Biochemist: The target is the acylphosphatase from Mobilitalea sibirica: MILMKFLKKMRNEYVKYQVKNIRYPEFTSGCILRKKYVFSGRVQHVGFRKEVYLIAQKIGLTGWIQNRTDGKVEAQIQGEKSKIEFLIRYMKSLKRIRITNLEEKDITILNQDNDFTII

The starting minibinder is: DDDELDDDGAKVSVKRVEDDDGDEDLVAKVKLGDKTYYAYGFLDDGDDELALLIFDEGYNSVAPADKVDPDDDKAIKKAAAKAVKEAVKKYN

Predicted starting complex, target first:
């Protein structure tokens, strides 16, 4: 029998292993932006939020990501422009996640946003 | 009791477990001698092949396994057993 906390540990290491194998570009330093995203398509129950969370943690983006009851995924992502653009480009490249529509809006920066969370 | 594979001293069973977020995880338990290992993969990736990562009894990562069809329990069990045997042999 496997306790839920050990399942979480294995999952975290597994996704860290996969995220570690991502080829990250050299990011350009720049202004901090905050953007709101609404993702439509095959975006729930395909590990979408978990992968966004782990990449955001790795490259220093803050904000949050949440499943909506209408089947869409909503996120607010804050950080350097090059990092946000990389994250979005990477998620669009994944075969298992089929983003059919992506809404993007610039929003006001939160001055004390220190973490990225899954709601 | 799941359908266990007995592969030259390795006994392997597979379970699919729902996590807190409603995503389904795949865990294969590999018994080799007196030791237990785990092979873990994330079933909701949507890829044609599942990448497995081997863990020891303390749930520390050890080695990757060959990619497998996520719906083929026999292939999953064989890949997990192979990876564990190779990891053990490398350190003996």
């Amino acid at each position: 029998m496997i306790l839920m906390k050990f399942l979480k540990k294995m999952r975290n290491e597994y996704v860290k292993y996969q995220v570690k194998n991502i080829r990250y570009p050299e990011f350009t330093s720049g202004c901090i932006l905050r953007k709101k995203y609404v993702f439509s398509g095959r975006v729930q129950h395909v590990g979408f939020r978990k992968e966004v969370y782990l990449i955001a943690q790795k490259i220093g983006l803050t904000g949050w990501i949440q499943n909506r009851t209408d089947g869409k995924v909503e996120a607010q992502i804050q950080g350097e422009k090059s990092k946000i653009e990389f994250l979005i480009r990477y998620m669009k490249s994944l075969k298992r996640i089929r983003i059919t529509n992506l809404e993007e809006k610039d929003i006001t920066i939160l001055n004390q946003d220190n973490d990225f969370t899954i709601i | 009791d799941d359908d266990e594979l007995d592969d030259d001293g390795a006994k392997v069973s597979v379970k699919r477990v729902e996590d807190d977020d409603g995503d389904e995880d795949l865990v294969a338990k590999v018994k080799l001698g007196d030791k237990t290992y785990y092979a873990y993969g994330f079933l909701d990736d949507g890829d044609d092949e599942l990448a497995l990562l081997i863990f020891d009894e303390g749930y520390n990562s050890v080695a990757p396994a060959d990619k497998v069809d996520p719906d083929d329990d026999k292939a999953i069990k064989k890949a997990a057993a192979k990876a564990v045997k190779e990891a053990v042999k490398k350190y003996n």

Structural biologist: Every structure and binding outcome here is a computational estimate, and none has been measured.

Biochemist: What do F55I and Y59D do to the binder? F55 rests on the target's M10 and E13, while Y59 covers F6 and M10 and makes a backbone hydrogen bond to K9.

Structural biologist: They give a predicted loss, with no reliable binding pose. Removing both rings, and putting a charge beside nonpolar side chains, probably leaves the target's M10 poorly covered.

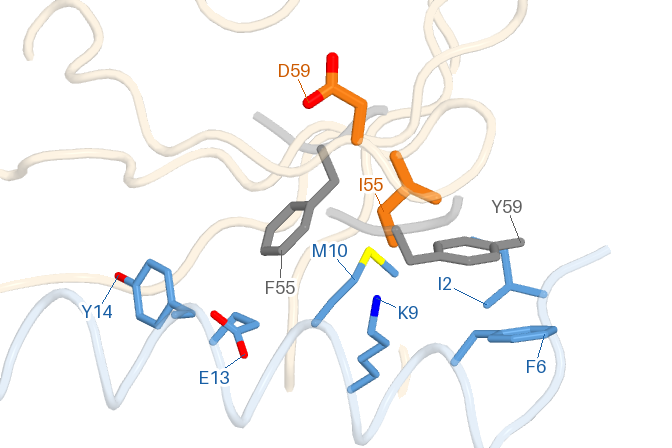
F55I and Y59D overlaid on the earlier pose near target F6, M10 and E13, with old side chains gray, new ones orange and target residues blue. Here and below, any dashes link polar atoms that lie close in one sampled model; the text goes by what most predictions agree on, which may be fewer bonds.

Biochemist: What about L53F with P64K? L53 sits against the target's Y14 and Y17, and P64 grazes Y17.

Structural biologist: A loss is predicted, and the placement is uncertain. Phenylalanine may fit poorly against those tyrosines, though the lysine could also be responsible.

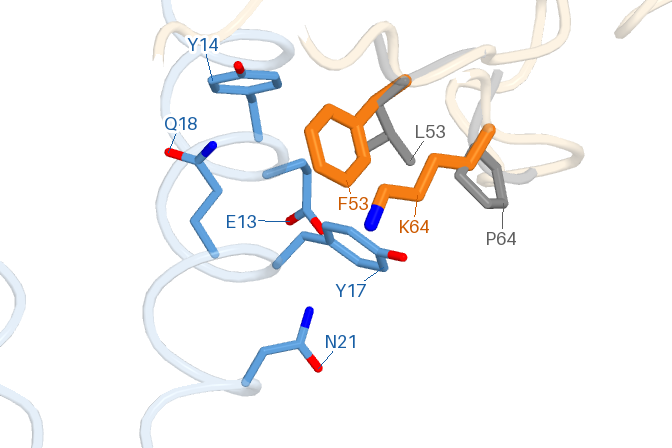
L53F and P64K overlaid on the earlier pose near target Y14 and Y17.

Biochemist: Take D20V, D21E and F42W. The aspartates form salt bridges with the target's K8 and K50, respectively, and F42 contacts Y14 and G47.

Structural biologist: That mutant shows a predicted loss and no dependable pose. Valine cannot make a salt bridge, and tryptophan may be too bulky.

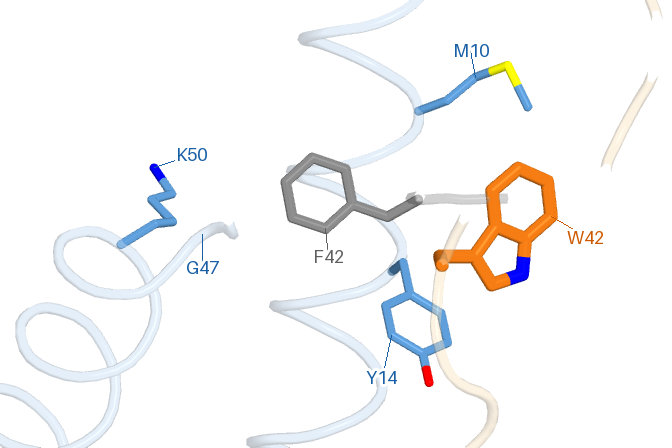
F42W near target Y14 and G47.

Biochemist: And F42I with D45N? Besides F42's contacts, loop residue D45 lightly touches the target's Y14, Q18 and R96.

Structural biologist: A predicted gain makes this the running best. I42 packs against the target's R11 and Y14, while N45 keeps the light contacts and adds L94. The compact isoleucine may fit better, but its effect isn't isolated. Binder D19 and D23 lose their salt bridges to target K50, so those look dispensable.

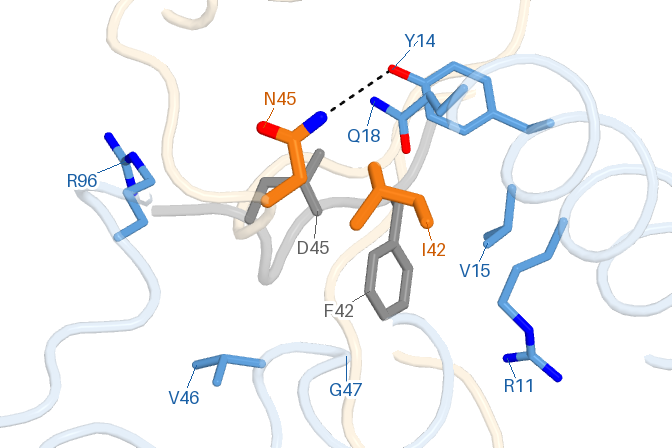
F42I and D45N near target R11, Y14, Q18 and R96.

Biochemist: From there, what about Y40M and N45Q? Y40, on the third strand, lies across the target's M10, R11 and Y14, and N45 makes only those glancing contacts.

Structural biologist: The predicted loss is large, with no convincing pose. Flexible methionine may be a poor substitute for a flat ring spanning several helix side chains.

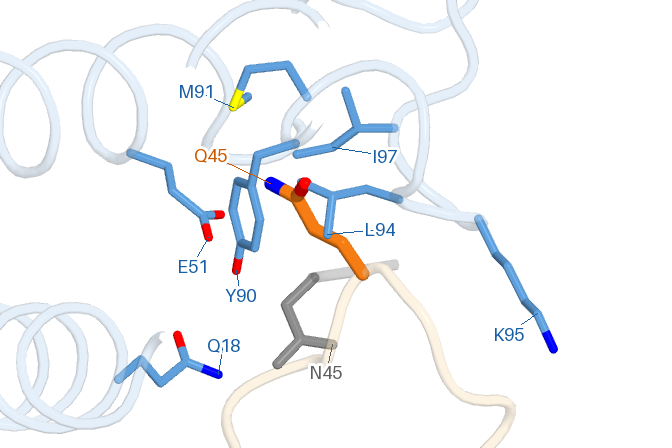
N45Q overlaid on the earlier pose near target Q18, L94 and K95.

Biochemist: Suppose we combine V17Q, L53F and F55Q. V17 touches the target's L7, L53 its Y14 and Y17, and F55 its M10 and E13.

Structural biologist: Expect a large predicted loss, without a reliable pose. Two nonpolar contacts become polar amides, which likely suit the target's L7 and M10 poorly.

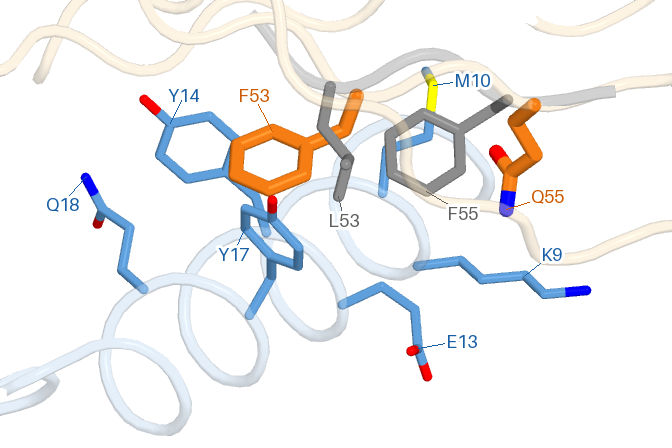
L53F and F55Q overlaid on the earlier pose near target M10, E13, Y14 and Y17.

Biochemist: How do D23Y, D44N and S61L fare? D23 hydrogen-bonds to the target's G47 backbone, D44 pairs with its R42, and S61 brushes E13.

Structural biologist: They bring a large predicted gain and become the running best. Y23 packs against the target's R11, G47 and R96. N44 also packs on R96, with a hydrogen bond between their backbones, and L61 reaches Y17. Arginines offer flat surfaces as well as charge, which may favor a ring at 23, but the three mutations share the credit.

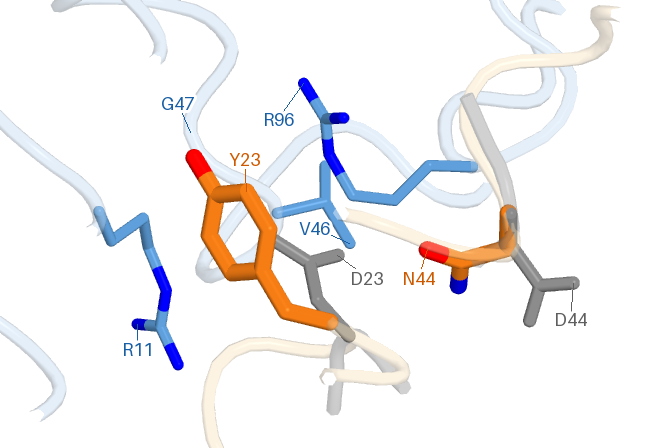
D23Y and D44N near target R11, G47 and R96, with the old binder overlaid on the new pose.

Biochemist: Next come Y23D, Y40F and G41A. Y23 has those new contacts, Y40 spans the target's L7, M10, R11 and Y14, and G41 skims Y14.

Structural biologist: The result is a large predicted loss and an unresolved pose. Losing the ring at 23 is one plausible cause, but Y40's missing hydroxyl or the added methyl at 41 could matter too.

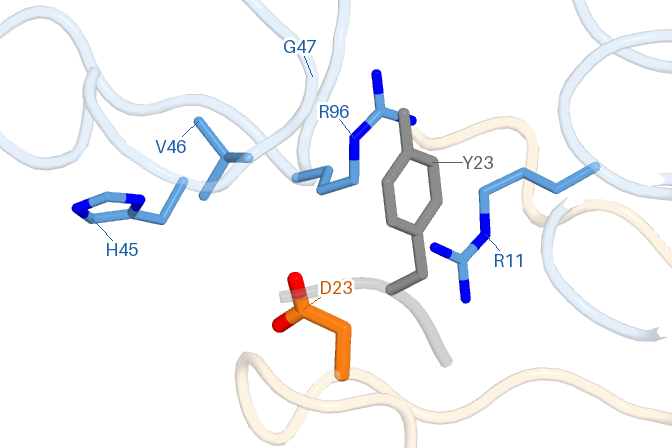
Y23D overlaid on the earlier pose near target R11, G47 and R96.

Biochemist: What of D19E, Y38K and L53M? D19 touches the target's M4 and forms a salt bridge with R11, Y38 contacts M10, and L53 meets Y14 and Y17.

Structural biologist: They produce a large predicted loss, with no trustworthy placement. Lysine puts a positive charge near the target's nonpolar M10 on an already basic helix, which may be unfavorable.

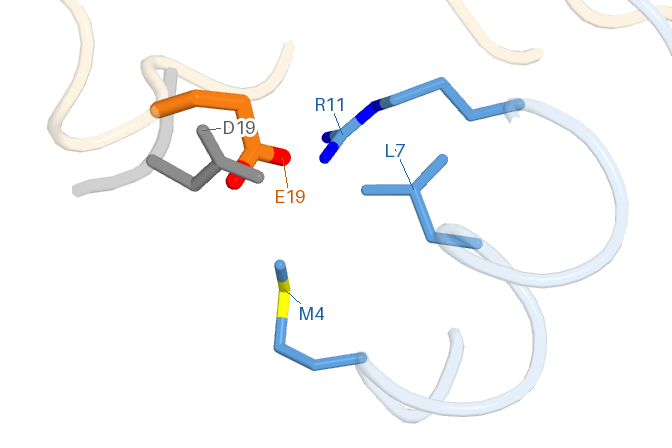
D19E overlaid on the earlier pose near target M4, L7 and R11.

Biochemist: Consider K15F, Y40V and F55E. K15 scarcely reaches the target's M1, Y40 covers L7, M10, R11 and Y14, and F55 covers M10 and E13.

Structural biologist: Here too the predicted loss is large and no pose is dependable. Valine probably cannot span the tyrosine's site, and glutamate may repel the target's E13.

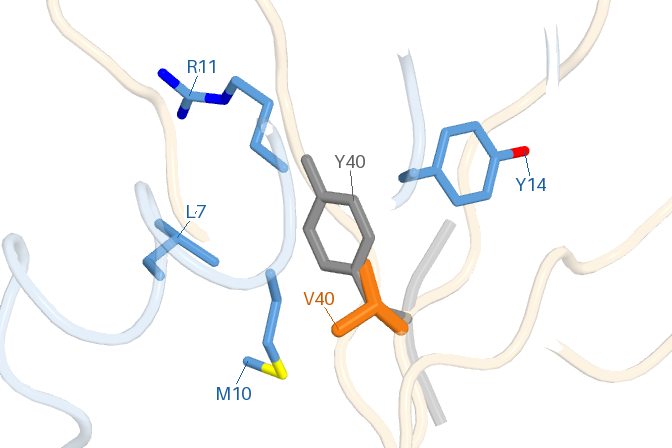
Y40V overlaid on the earlier pose near target L7, M10, R11 and Y14.

Biochemist: And Y59V with L61F? Y59 lies on the target's F6, K9 and M10, and L61 on Y17.

Structural biologist: That is a predicted loss, although both new side chains keep the same partners. Valine presumably covers them less fully, and binder G58 loses its backbone hydrogen bond to target K9.

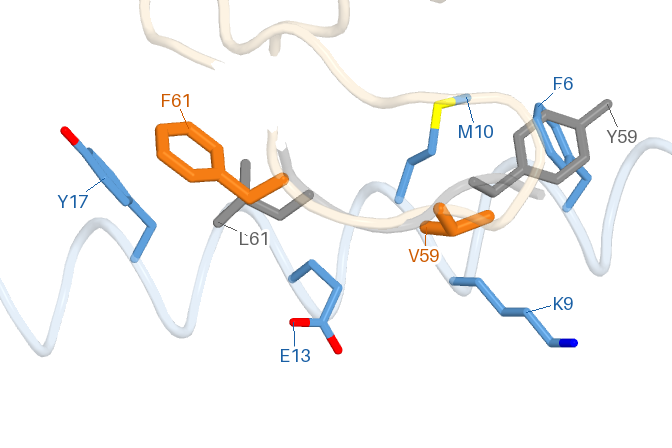
Y59V and L61F near target F6, K9, M10 and Y17.

Biochemist: What happens with Y40H and F55Y, where the current rings share the target's M10, with Y40 also reaching L7, R11 and Y14, and F55 reaching E13?

Structural biologist: The pair gives a predicted loss but retains a pose. Y55 keeps F55's partners, while H40 no longer reaches the target's L7. Rings may preserve the arrangement, with these more polar ones suiting it less well.

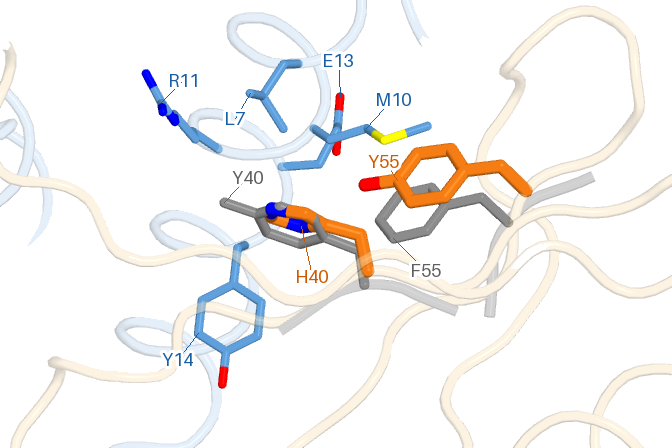
Y40H and F55Y near target L7, M10, E13 and Y14.

Biochemist: How about D20T, Y23F and L53R? D20 now just grazes the target's H45, Y23 contacts R11, G47 and R96, and L53 contacts Y14 and Y17.

Structural biologist: They come out as a predicted loss. F23 and R53 keep those partners. T20 touches the target's M4 and hydrogen-bonds to R11, while binder D19 loses both contacts. Trading that salt bridge for a neutral hydrogen bond may be costly.

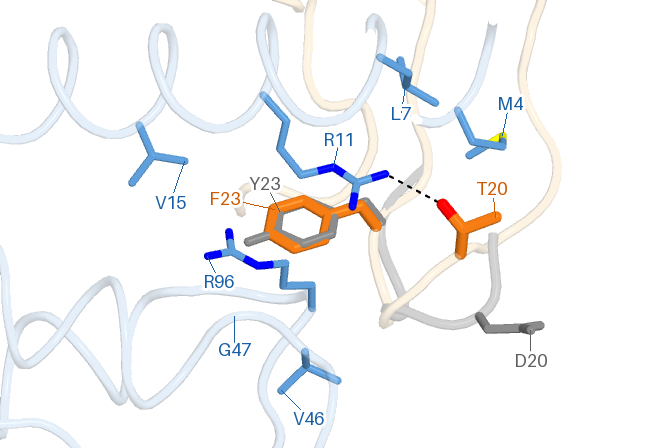
Y23F and D20T near target M4, R11, G47 and R96.

Biochemist: And the loop mutations L50I and A51P? L50 has no consistent contact, and A51's backbone hydrogen-bonds to the target's Y14.

Structural biologist: With a predicted gain, this becomes the running best. P51 keeps the hydrogen bond and packs against the target's Y14 and Y17, while I50 brushes Y14. Binder P64 now packs on Y17, and L61 no longer does. Proline may stiffen the loop and nestle against the tyrosines, though it isn't tested alone.

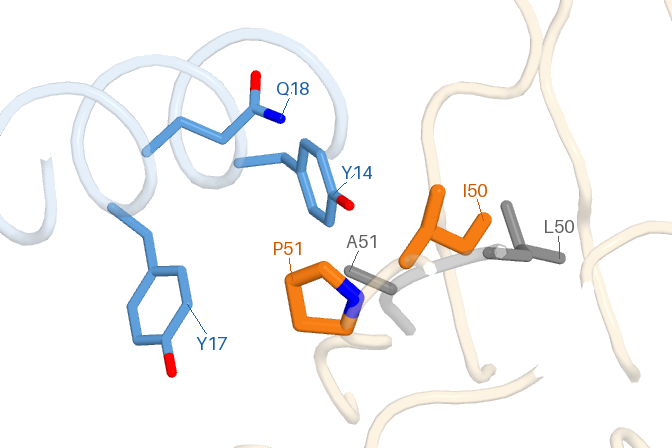
A51P and L50I near target Y14 and Y17.

Biochemist: What do Y23D, G41A and P64A do? Y23 rests on the target's R11, G47 and R96, G41 grazes Y14, and P64 contacts Y17.

Structural biologist: They cause a large predicted loss, and the binder shifts. D23 pairs with the target's K50 instead, A41 packs on Y14, and A64 keeps Y17. The salt bridge apparently cannot replace the ring's packing, but G41A accompanies Y23D both times and could contribute.

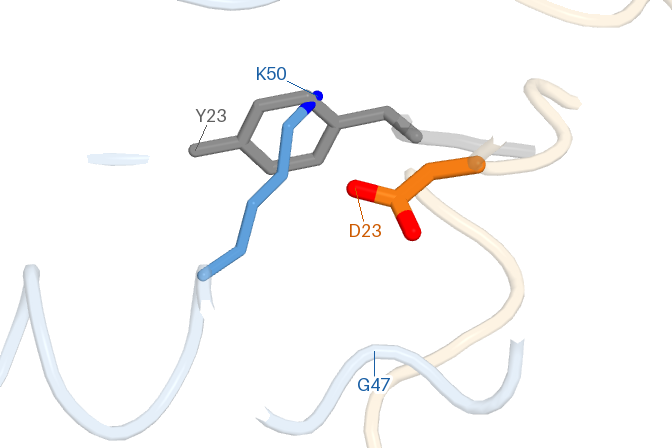
Y23D near target G47 and K50, with the old binder overlaid on the new pose.

Biochemist: What about A10V, L32Y and P64A? Only P64 has a steady contact, with the target's Y17.

Structural biologist: Predicted binding is essentially unchanged, so the running best stands. V10 and Y32 make no lasting contact, and A64 still meets Y17. That suggests P64A contributes little to the previous mutant's loss.

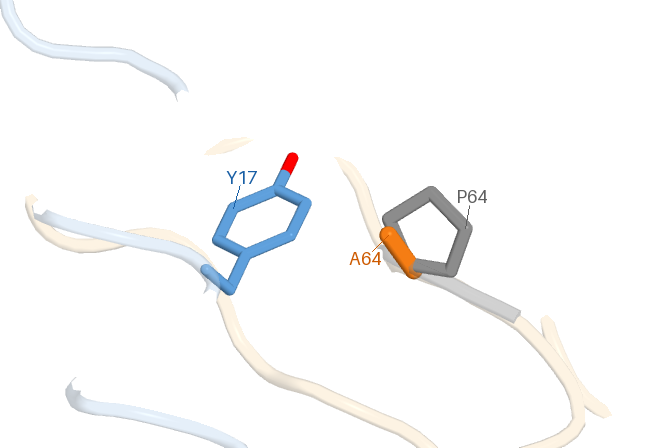
P64A beside target Y17.

Biochemist: Which design is best overall?

Structural biologist: The one carrying D23Y, F42I, D44N, D45N, L50I, A51P and S61L, a large predicted gain over the start: DDDELDDDGAKVSVKRVEDDDGYEDLVAKVKLGDKTYYAYGILNNGDDEIPLLIFDEGYNLVAPADKVDPDDDKAIKKAAAKAVKEAVKKYN

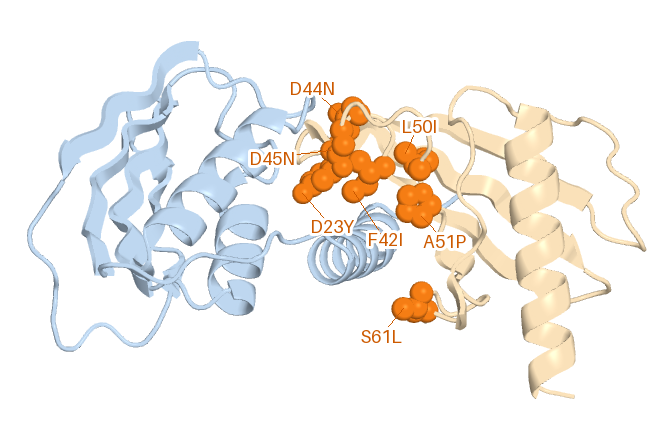
The final complex, with the target pale blue, the binder pale orange and side chains that differ from the start as orange spheres.

Biochemist: So what does this target want from a binder?

Structural biologist: The predictions favor aromatic and nonpolar cover along its helix from F6 to Y17. Binder Y40, F55 and Y59 surround the target's M10, while compact I42, P51 and L53 meet Y14. Binder D19 and D21 supply negative charge for the target's R11, and a ring at 23 packs on R11, G47 and R96. Neutral N44 and N45 hydrogen-bond to the target's loop at K95 and R96.

Avoid shrinking the rings at 23, 40, 55 and 59, adding charge to the nonpolar patch, or trading packing for salt bridges to the target's K50. Because the mutations come in groups, these preferences are inferences.